Nanobody design against a Chitinophaga DUF7674 family protein

The target is a DUF7674 family protein from Chitinophaga, possibly a single domain of it: MIPDERIPELIRQQLPAFTAACGHSVSKVIHAFMEYTSALVKKGQLQEAGRCFRVAGVLYRNGSGLLKNAIENVYIYGISPLVDTHKQSLQGLLPLPLQQVRIQYHQI

The starting nanobody, numbered sequentially along its chain, is: QVQLQESGGGLVQAGGSLRLSCAASGSSLSTNEVTWYRQAPGKQREWVATMLPGNLRIYASSVEGRFTLSRDNAKNTVYLQMNSLKPEDTAVYYCNLFKGPGDYWGQGTQVTVSS

Folding the sequences together gives this model.
């Protein structure tokens, strides 16, 4: 299980430009990560956005209950409008666990 | 049928090195998420490291800088190179292949690090 205090460090292993350290809460860190991902999508940097999705998948599968909840209710919830808008380019970039979250919890 | 076999465990002194192997049949490791977990007696299973398609690699903080994932696609095998081993690394190490709704697990390989 991934320790909650190590989440920003783990994200930076693959995404060194992620500097939005919100400090302390899992929810705030994951919100910053969702915004980081959203900005990449809006700039058309889809390869890097796909890398974000893959990191989120690892966090989801191996995180605490709190981290899993944040990935479902903050990260996936926040990016879903962009994925819906850009379905042809983004749907295939989501790892299977996160695709299943969208289907199960968001009826899409 | 997907099958995973870990190997490479053993007894090693602190500061030593081991390389674990996870060989797969029935599915390609290069297109799937492959994870190493470990479990010490009386403790919960602990995430160690994950290899993703495209050679993305993420490590638990306790092993980053000491452990390195690699893959040999011709042998359909993922490796965990473990350097600078510590007594707290003593555990049974498991390889996991994630394929959608289900996971596939090996039988585990024992790593014992003596002080």
């Amino acid at each position: 299980m991934i320790p909650d205090e190590r989440i920003p460090e783990l994200i930076r292993q693959q995404l060194p430009a992620f500097t939005a350290a919100c400090g302390h809460s899992v929810s705030k860190v994951i919100h910053a990560f969702m915004e980081y991902t959203s900005a990449l999508v809006k700039k058309g940097q889809l390869q890097e956005a796909g890398r974000c999705f893959r990191v989120a998948g690892v966090l989801y599968r191996n995180g605490s209950g709190l981290l899993k909840n944040a990935i479902e209710n903050v990260y996936i919830y926040g990016i879903s409008p962009l994925v819906d808008t850009h379905k042809q380019s983004l749907q295939g970039l989501l790892p299977l666990p996160l695709q299943q979250v969208r289907i199960q919890y968001h009826q899409i | 049928q997907v099958q995973l076999q870990e190997s490479g465990g053993g007894l090693v002194q602190a500061g030593g090195s081991l390389r674990l192997s996870c060989a797969a049949s029935g599915s390609s490791l290069s297109t799937n998420e492959v994870t190493w977990y470990r479990q010490a007696p009386g403790k919960q299973r602990e995430w160690v490291a994950t290899m993703l398609p495209g050679n993305l690699r993420i490590y638990a903080s306790s092993v980053e800088g000491r452990f390195t994932l690699s893959r040999d696609n011709a042998k359909n095998t993922v490796y965990l190179q473990m350097n600078s081993l510590k007594p707290e690394d003593t555990a049974v190490y498991y390889c996991n292949l994630f394929k959608g709704p289900g996971d596939y697990w090996g039988q585990g390989t024992q790593v014992t690090v003596s002080s």

All structures and outcomes here are computed predictions, and none has been tested experimentally.

Round 1 makes the substitution Pro101Leu in the binder's CDR3, and predicted affinity increases. Proline has no steady contact with the target, whereas leucine packs against the target's Leu96, Pro97 and Gln100, probably burying more nonpolar surface. The binder's Glu64 also loses its contact with the target's Gln13 and no longer sits near the like-charged Glu9, which may contribute. This variant becomes the working design.

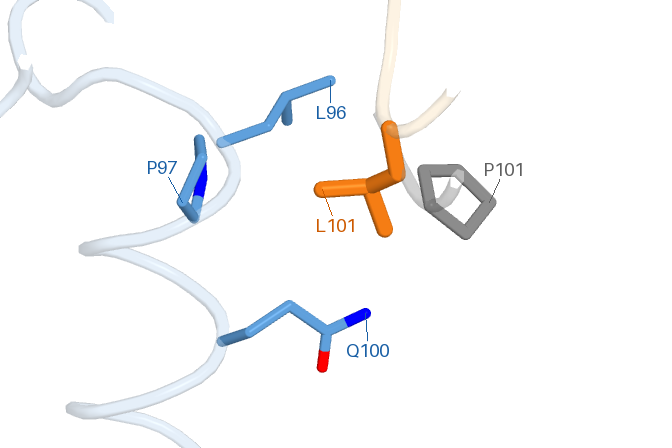
Pro101Leu is shown with the old side chain in gray, the new one in orange, and the target's Leu96, Pro97 and Gln100 in blue. Throughout, dashed lines are the polar contacts of just the one model drawn; a bond that most other predictions lack is treated as absent in the text.

Round 2 tries Ile58Met in CDR2, and the modelled interface improves. Both side chains pack against the target's Leu10, Val55 and Val58, so the contacts alone do not explain the gain. The longer, more flexible methionine may fit this hydrophobic patch more closely. Met58 joins Leu101 in the working design.

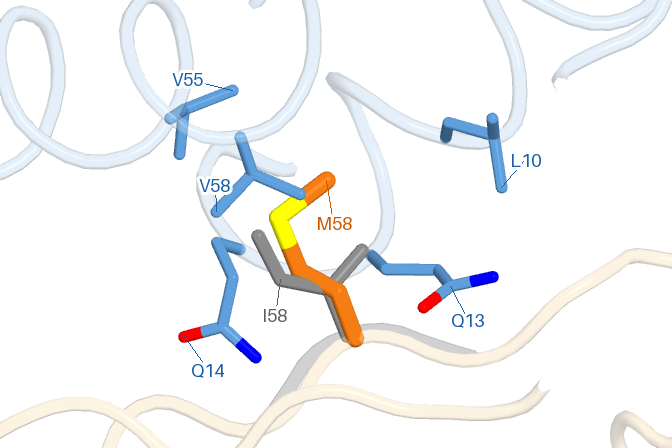
Ile58Met is shown with the target's Leu10, Gln13, Gln14, Val55 and Val58.

With Leu101Gly in round 3, predicted binding is much weaker. Leucine rests on the target's Leu96 and Pro97, while glycine, which has no side chain, only grazes Leu96. The lost packing, perhaps along with a floppier loop, is the likely cost. Leu101 stays.

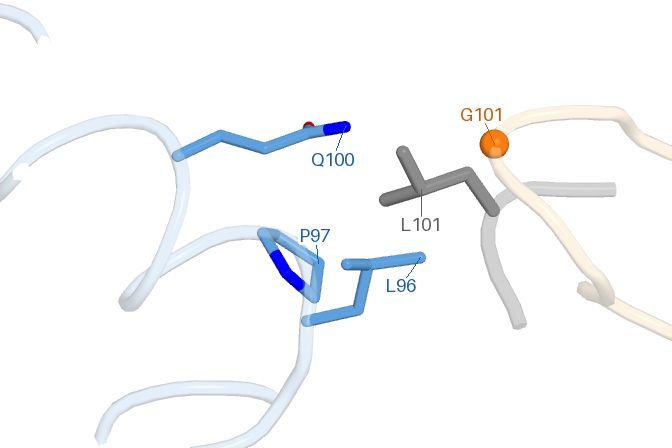
Leu101Gly is shown with the target's Leu96, Pro97 and Gln100.

Round 4 tests Glu33Leu in CDR1, and predicted affinity decreases sharply. Glutamate forms a salt bridge with the target's Arg61, which an uncharged leucine cannot do. The variant has no reliably placed complex, so its contacts cannot be read. The working design keeps Glu33.

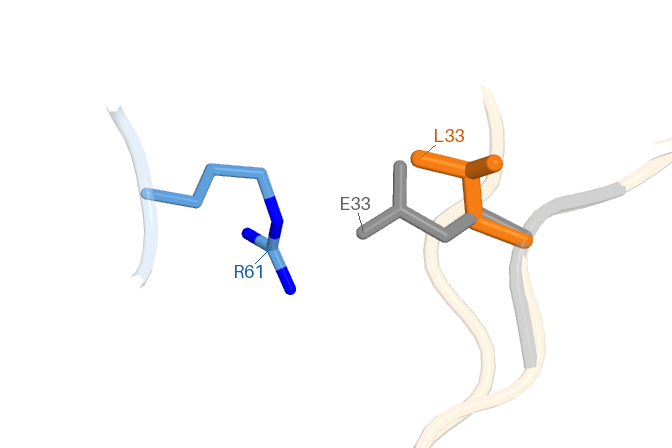
Glu33Leu, laid onto the working design's pose, is shown with the target's Arg61.

In round 5, Asn96Phe in CDR3 makes the modelled interface deteriorate badly. Asparagine hydrogen-bonds to the target's Arg61, whereas phenylalanine only packs against it, and the binder's Ser61 loses contact with the target's Arg6. A bulky ring may crowd the polar groups around Arg61 and shift the binder. The substitution is dropped.

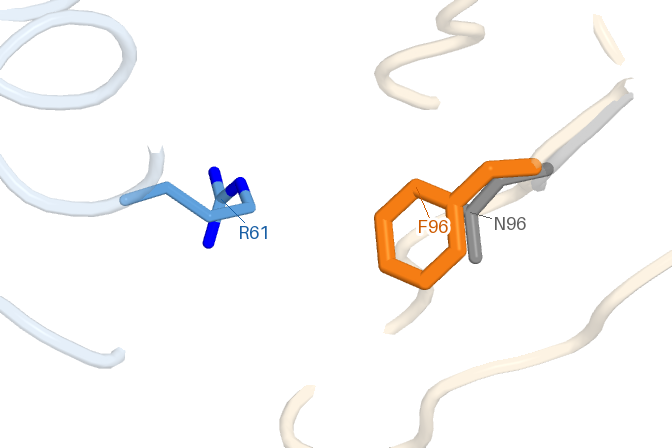
Asn96Phe is shown with the target's Arg61.

Round 6 brings Arg57Ile to CDR2, and predicted binding is stronger. Either residue hydrogen-bonds to the target's Gln14 through its backbone, and the binder's Pro53 now gains a backbone hydrogen bond to the target's Arg54. The effect looks indirect: the beta-branched isoleucine may steady the local backbone, or removing a positive charge may help near the target's arginines. Ile57 is carried forward with Met58 and Leu101.

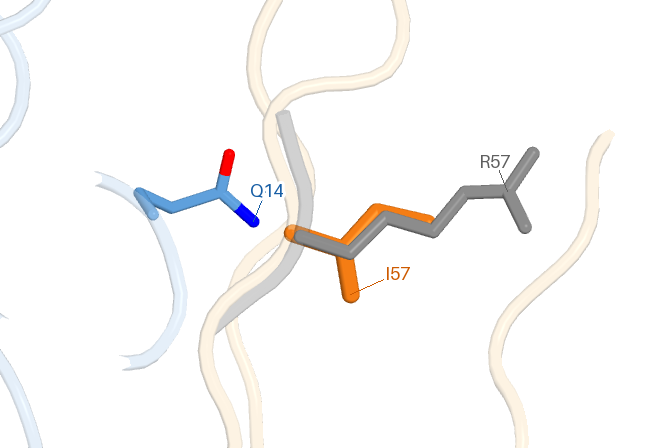
Arg57Ile is shown with the target's Gln14.

Predicted affinity decreases with round 7's Lys99Ser in CDR3. Neither residue touches the target steadily, yet the binder's Leu101 loses contact with the target's Pro97, and the bond from Pro53 to the target's Arg54 disappears. Lysine may help hold the loop in position, though no direct contact explains the result. Lys99 is retained.

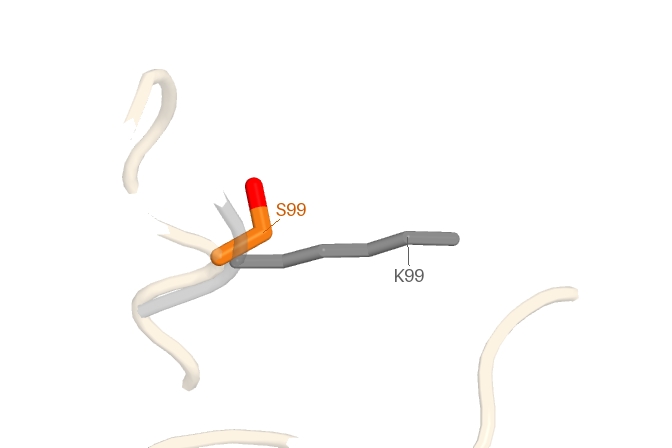
Lys99Ser is shown with no target residue close enough to draw.

Round 8 tries Pro53Glu in CDR2, and the modelled interface is about as good as before. Proline's backbone hydrogen bond to the target's Arg54 gives way to a glancing contact. A negative charge near that arginine might offset the loss, although no salt bridge appears. The working design is unchanged.

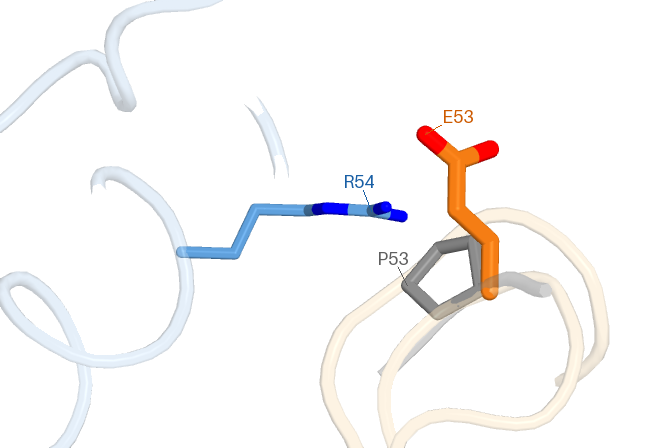
Pro53Glu is shown with the target's Arg54.

Met58Ser, in round 9, leaves predicted binding far weaker. Methionine covers the target's Leu10, Val55 and Val58, and with serine the binder has no dependable placement. A small polar side chain probably cannot fill the hydrophobic patch that both isoleucine and methionine occupy. Met58 stays.

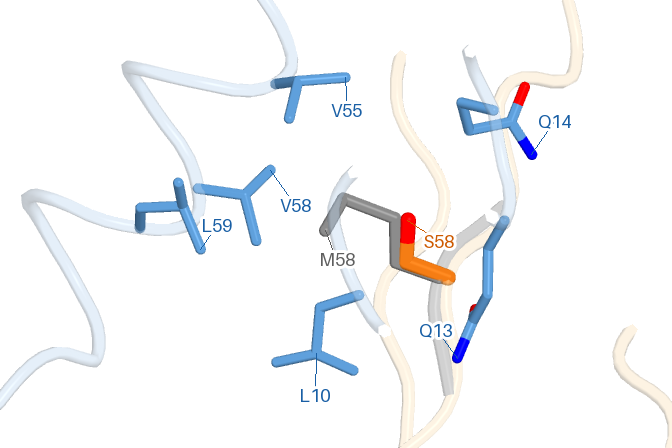
Met58Ser, laid onto the working design's pose, is shown with the target's Leu10, Gln13, Gln14, Val55, Val58 and Leu59.

Round 10 tests Leu101Phe, and the modelled interface deteriorates. Like leucine, phenylalanine packs on the target's Leu96, Pro97 and Gln100. The binder's Asn96 recovers its hydrogen bond to the target's Arg61, absent from the current working design, but the binder's Leu56 loses contact with the target's Arg51. The larger, stiffer ring may nudge the binder out of its preferred position. Leucine is kept.

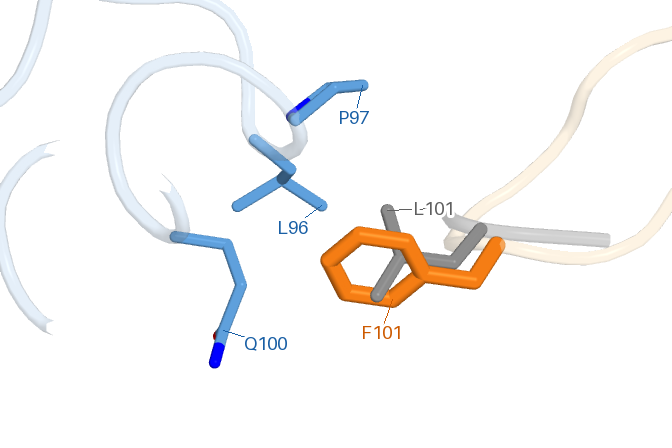
Leu101Phe is shown with the target's Leu96, Pro97 and Gln100.

In round 11, Pro53Leu causes a large decrease in predicted affinity. Proline provides the backbone hydrogen bond to the target's Arg54, while the leucine variant cannot be placed with confidence. Glutamate loses that bond at no evident cost, so the bond alone does not explain this result. A bulky hydrophobic group may suit this spot poorly, and Pro53 remains.

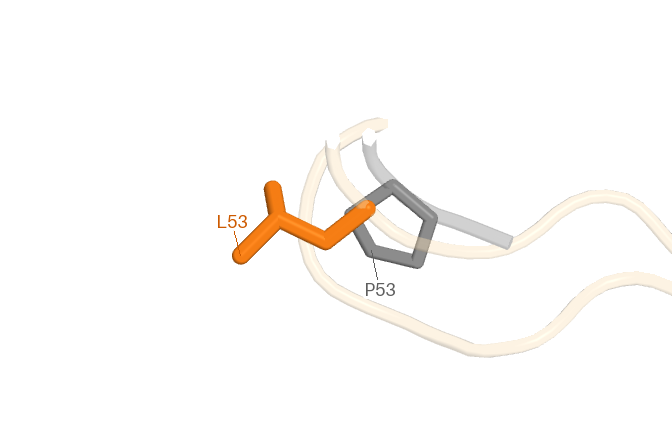
Pro53Leu is shown with no target residue near enough to draw.

Round 12 makes Phe98Leu in CDR3, and predicted binding is essentially unchanged. Phenylalanine packs against the target's Arg61 and Pro97, and leucine against Arg61 alone. The binder's Asn96 gains its hydrogen bond to Arg61 while Pro53 loses its bond to the target's Arg54, so the changes may cancel. An aromatic ring seems optional here, but the working design keeps Phe98.

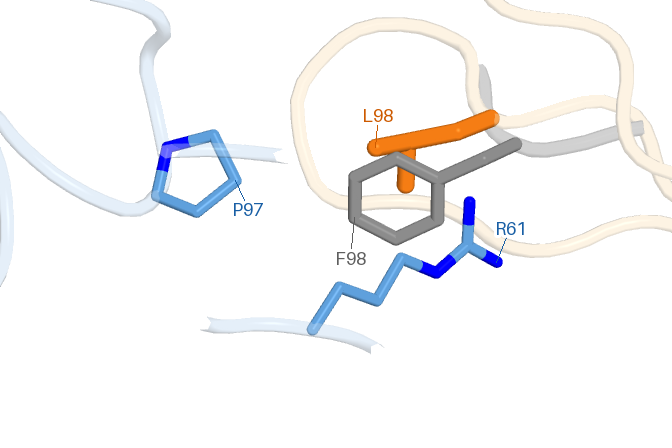
Phe98Leu is shown with the target's Arg61 and Pro97.

With Tyr59Val in CDR2, round 13 leaves predicted affinity about level. Both residues hydrogen-bond to the target's Gln13 through the backbone, which probably explains why the side chain can shrink without penalty. Tyr59 is retained.

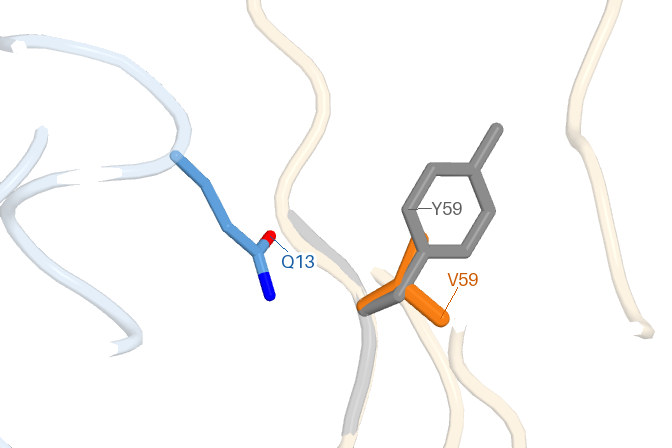
Tyr59Val is shown with the target's Gln13.

Round 14 tries Pro53Arg, and predicted binding is weaker. As with glutamate, the backbone hydrogen bond is lost and the new residue only brushes the target's Arg54. Since glutamate is tolerated, repulsion between the two arginines is a plausible cause. The substitution is set aside.

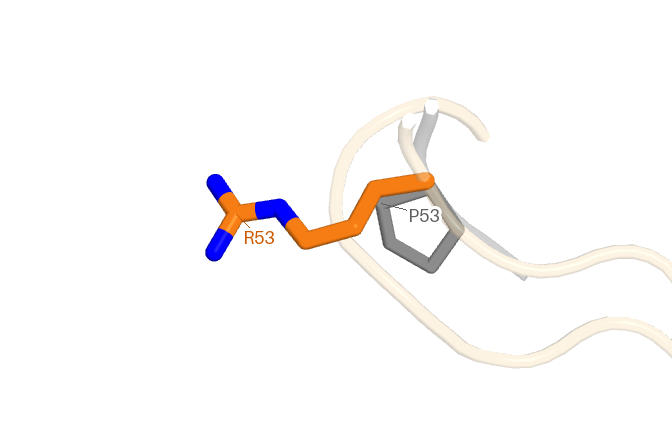
Pro53Arg is shown with no target residue within drawing range.

The modelled interface deteriorates severely with Glu33Gly in round 15. Glutamate packs against the target's Arg61 and forms a salt bridge with it, whereas glycine makes no lasting contact. The binder's Pro53 also loses its bond to the target's Arg54. New contacts, from the binder's Met58 to the target's Gln14 and from the binder's Asn96 to Arg61, do not compensate. Together with the leucine result, this suggests that the negative charge matters, and Glu33 stays.

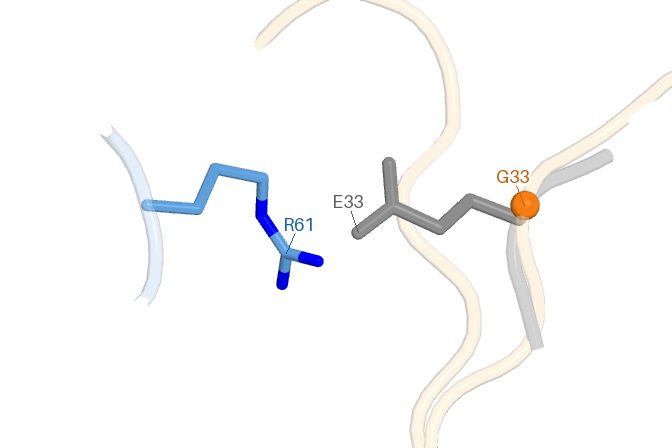
Glu33Gly is shown with the target's Arg61.

Round 16 tests Thr35Arg in CDR1, and predicted affinity decreases steeply. Threonine only just reaches the target's Arg61, and the arginine variant yields no trustworthy arrangement of the complex. A long, positively charged side chain would probably both crowd and repel Arg61. Thr35 is kept.

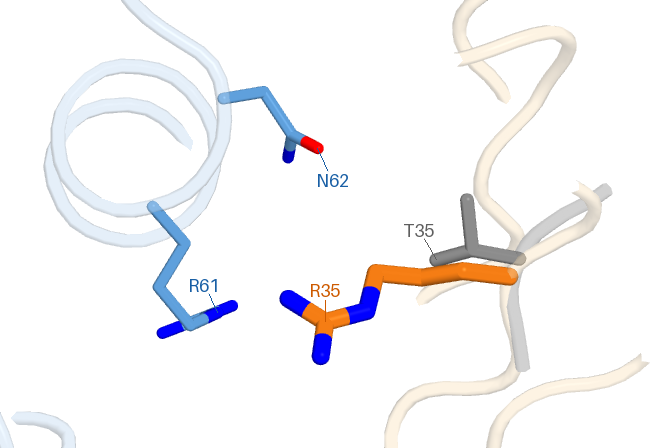
Thr35Arg is shown with the target's Arg61 and Asn62.

The best design overall is Ile58Met + Pro101Leu + Arg57Ile. Its interface is modelled with confidence, and its predicted binding is much stronger than that of the starting nanobody.

Its sequence is: QVQLQESGGGLVQAGGSLRLSCAASGSSLSTNEVTWYRQAPGKQREWVATMLPGNLIMYASSVEGRFTLSRDNAKNTVYLQMNSLKPEDTAVYYCNLFKGLGDYWGQGTQVTVSS

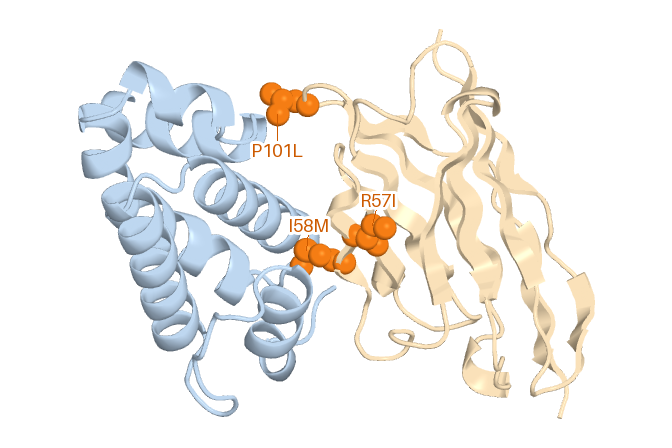
The whole final complex is shown with the target in pale blue, the binder in pale orange, and the side chains that differ from the start as orange spheres.

The predictions favor a binder that pairs the target's Arg61 with negative charge and covers two nonpolar patches. The binder's Glu33 and Asp103 form salt bridges with Arg61, and both replacements of Glu33 are very costly. Nearby, the small, polar Thr35 and Asn96 are favored over arginine and phenylalanine, respectively. The target's Leu10, Val55 and Val58 call for a sizeable hydrophobic side chain at binder position 58, with methionine ahead of isoleucine. The patch at the target's Leu96, Pro97 and Gln100 prefers leucine at binder position 101 over proline, glycine or phenylalanine.

Binder positions 57 and 59 hold the target's Gln14 and Gln13 through backbone hydrogen bonds. Isoleucine is favored over arginine at 57, while tyrosine or valine serves at 59. Position 53 accepts proline or glutamate, and position 98 phenylalanine or leucine. The binder's Trp47, Thr50, Leu52 and Leu56 add packing, and Tyr37 hydrogen-bonds to the target's Asn62, but these positions are not varied here.

The predictions argue against adding positive charge near the target's Arg54 or Arg61, shrinking the binder's hydrophobic anchors at 58 and 101, placing leucine at 53, or swapping Lys99 for serine, even though that lysine makes no steady contact with the target.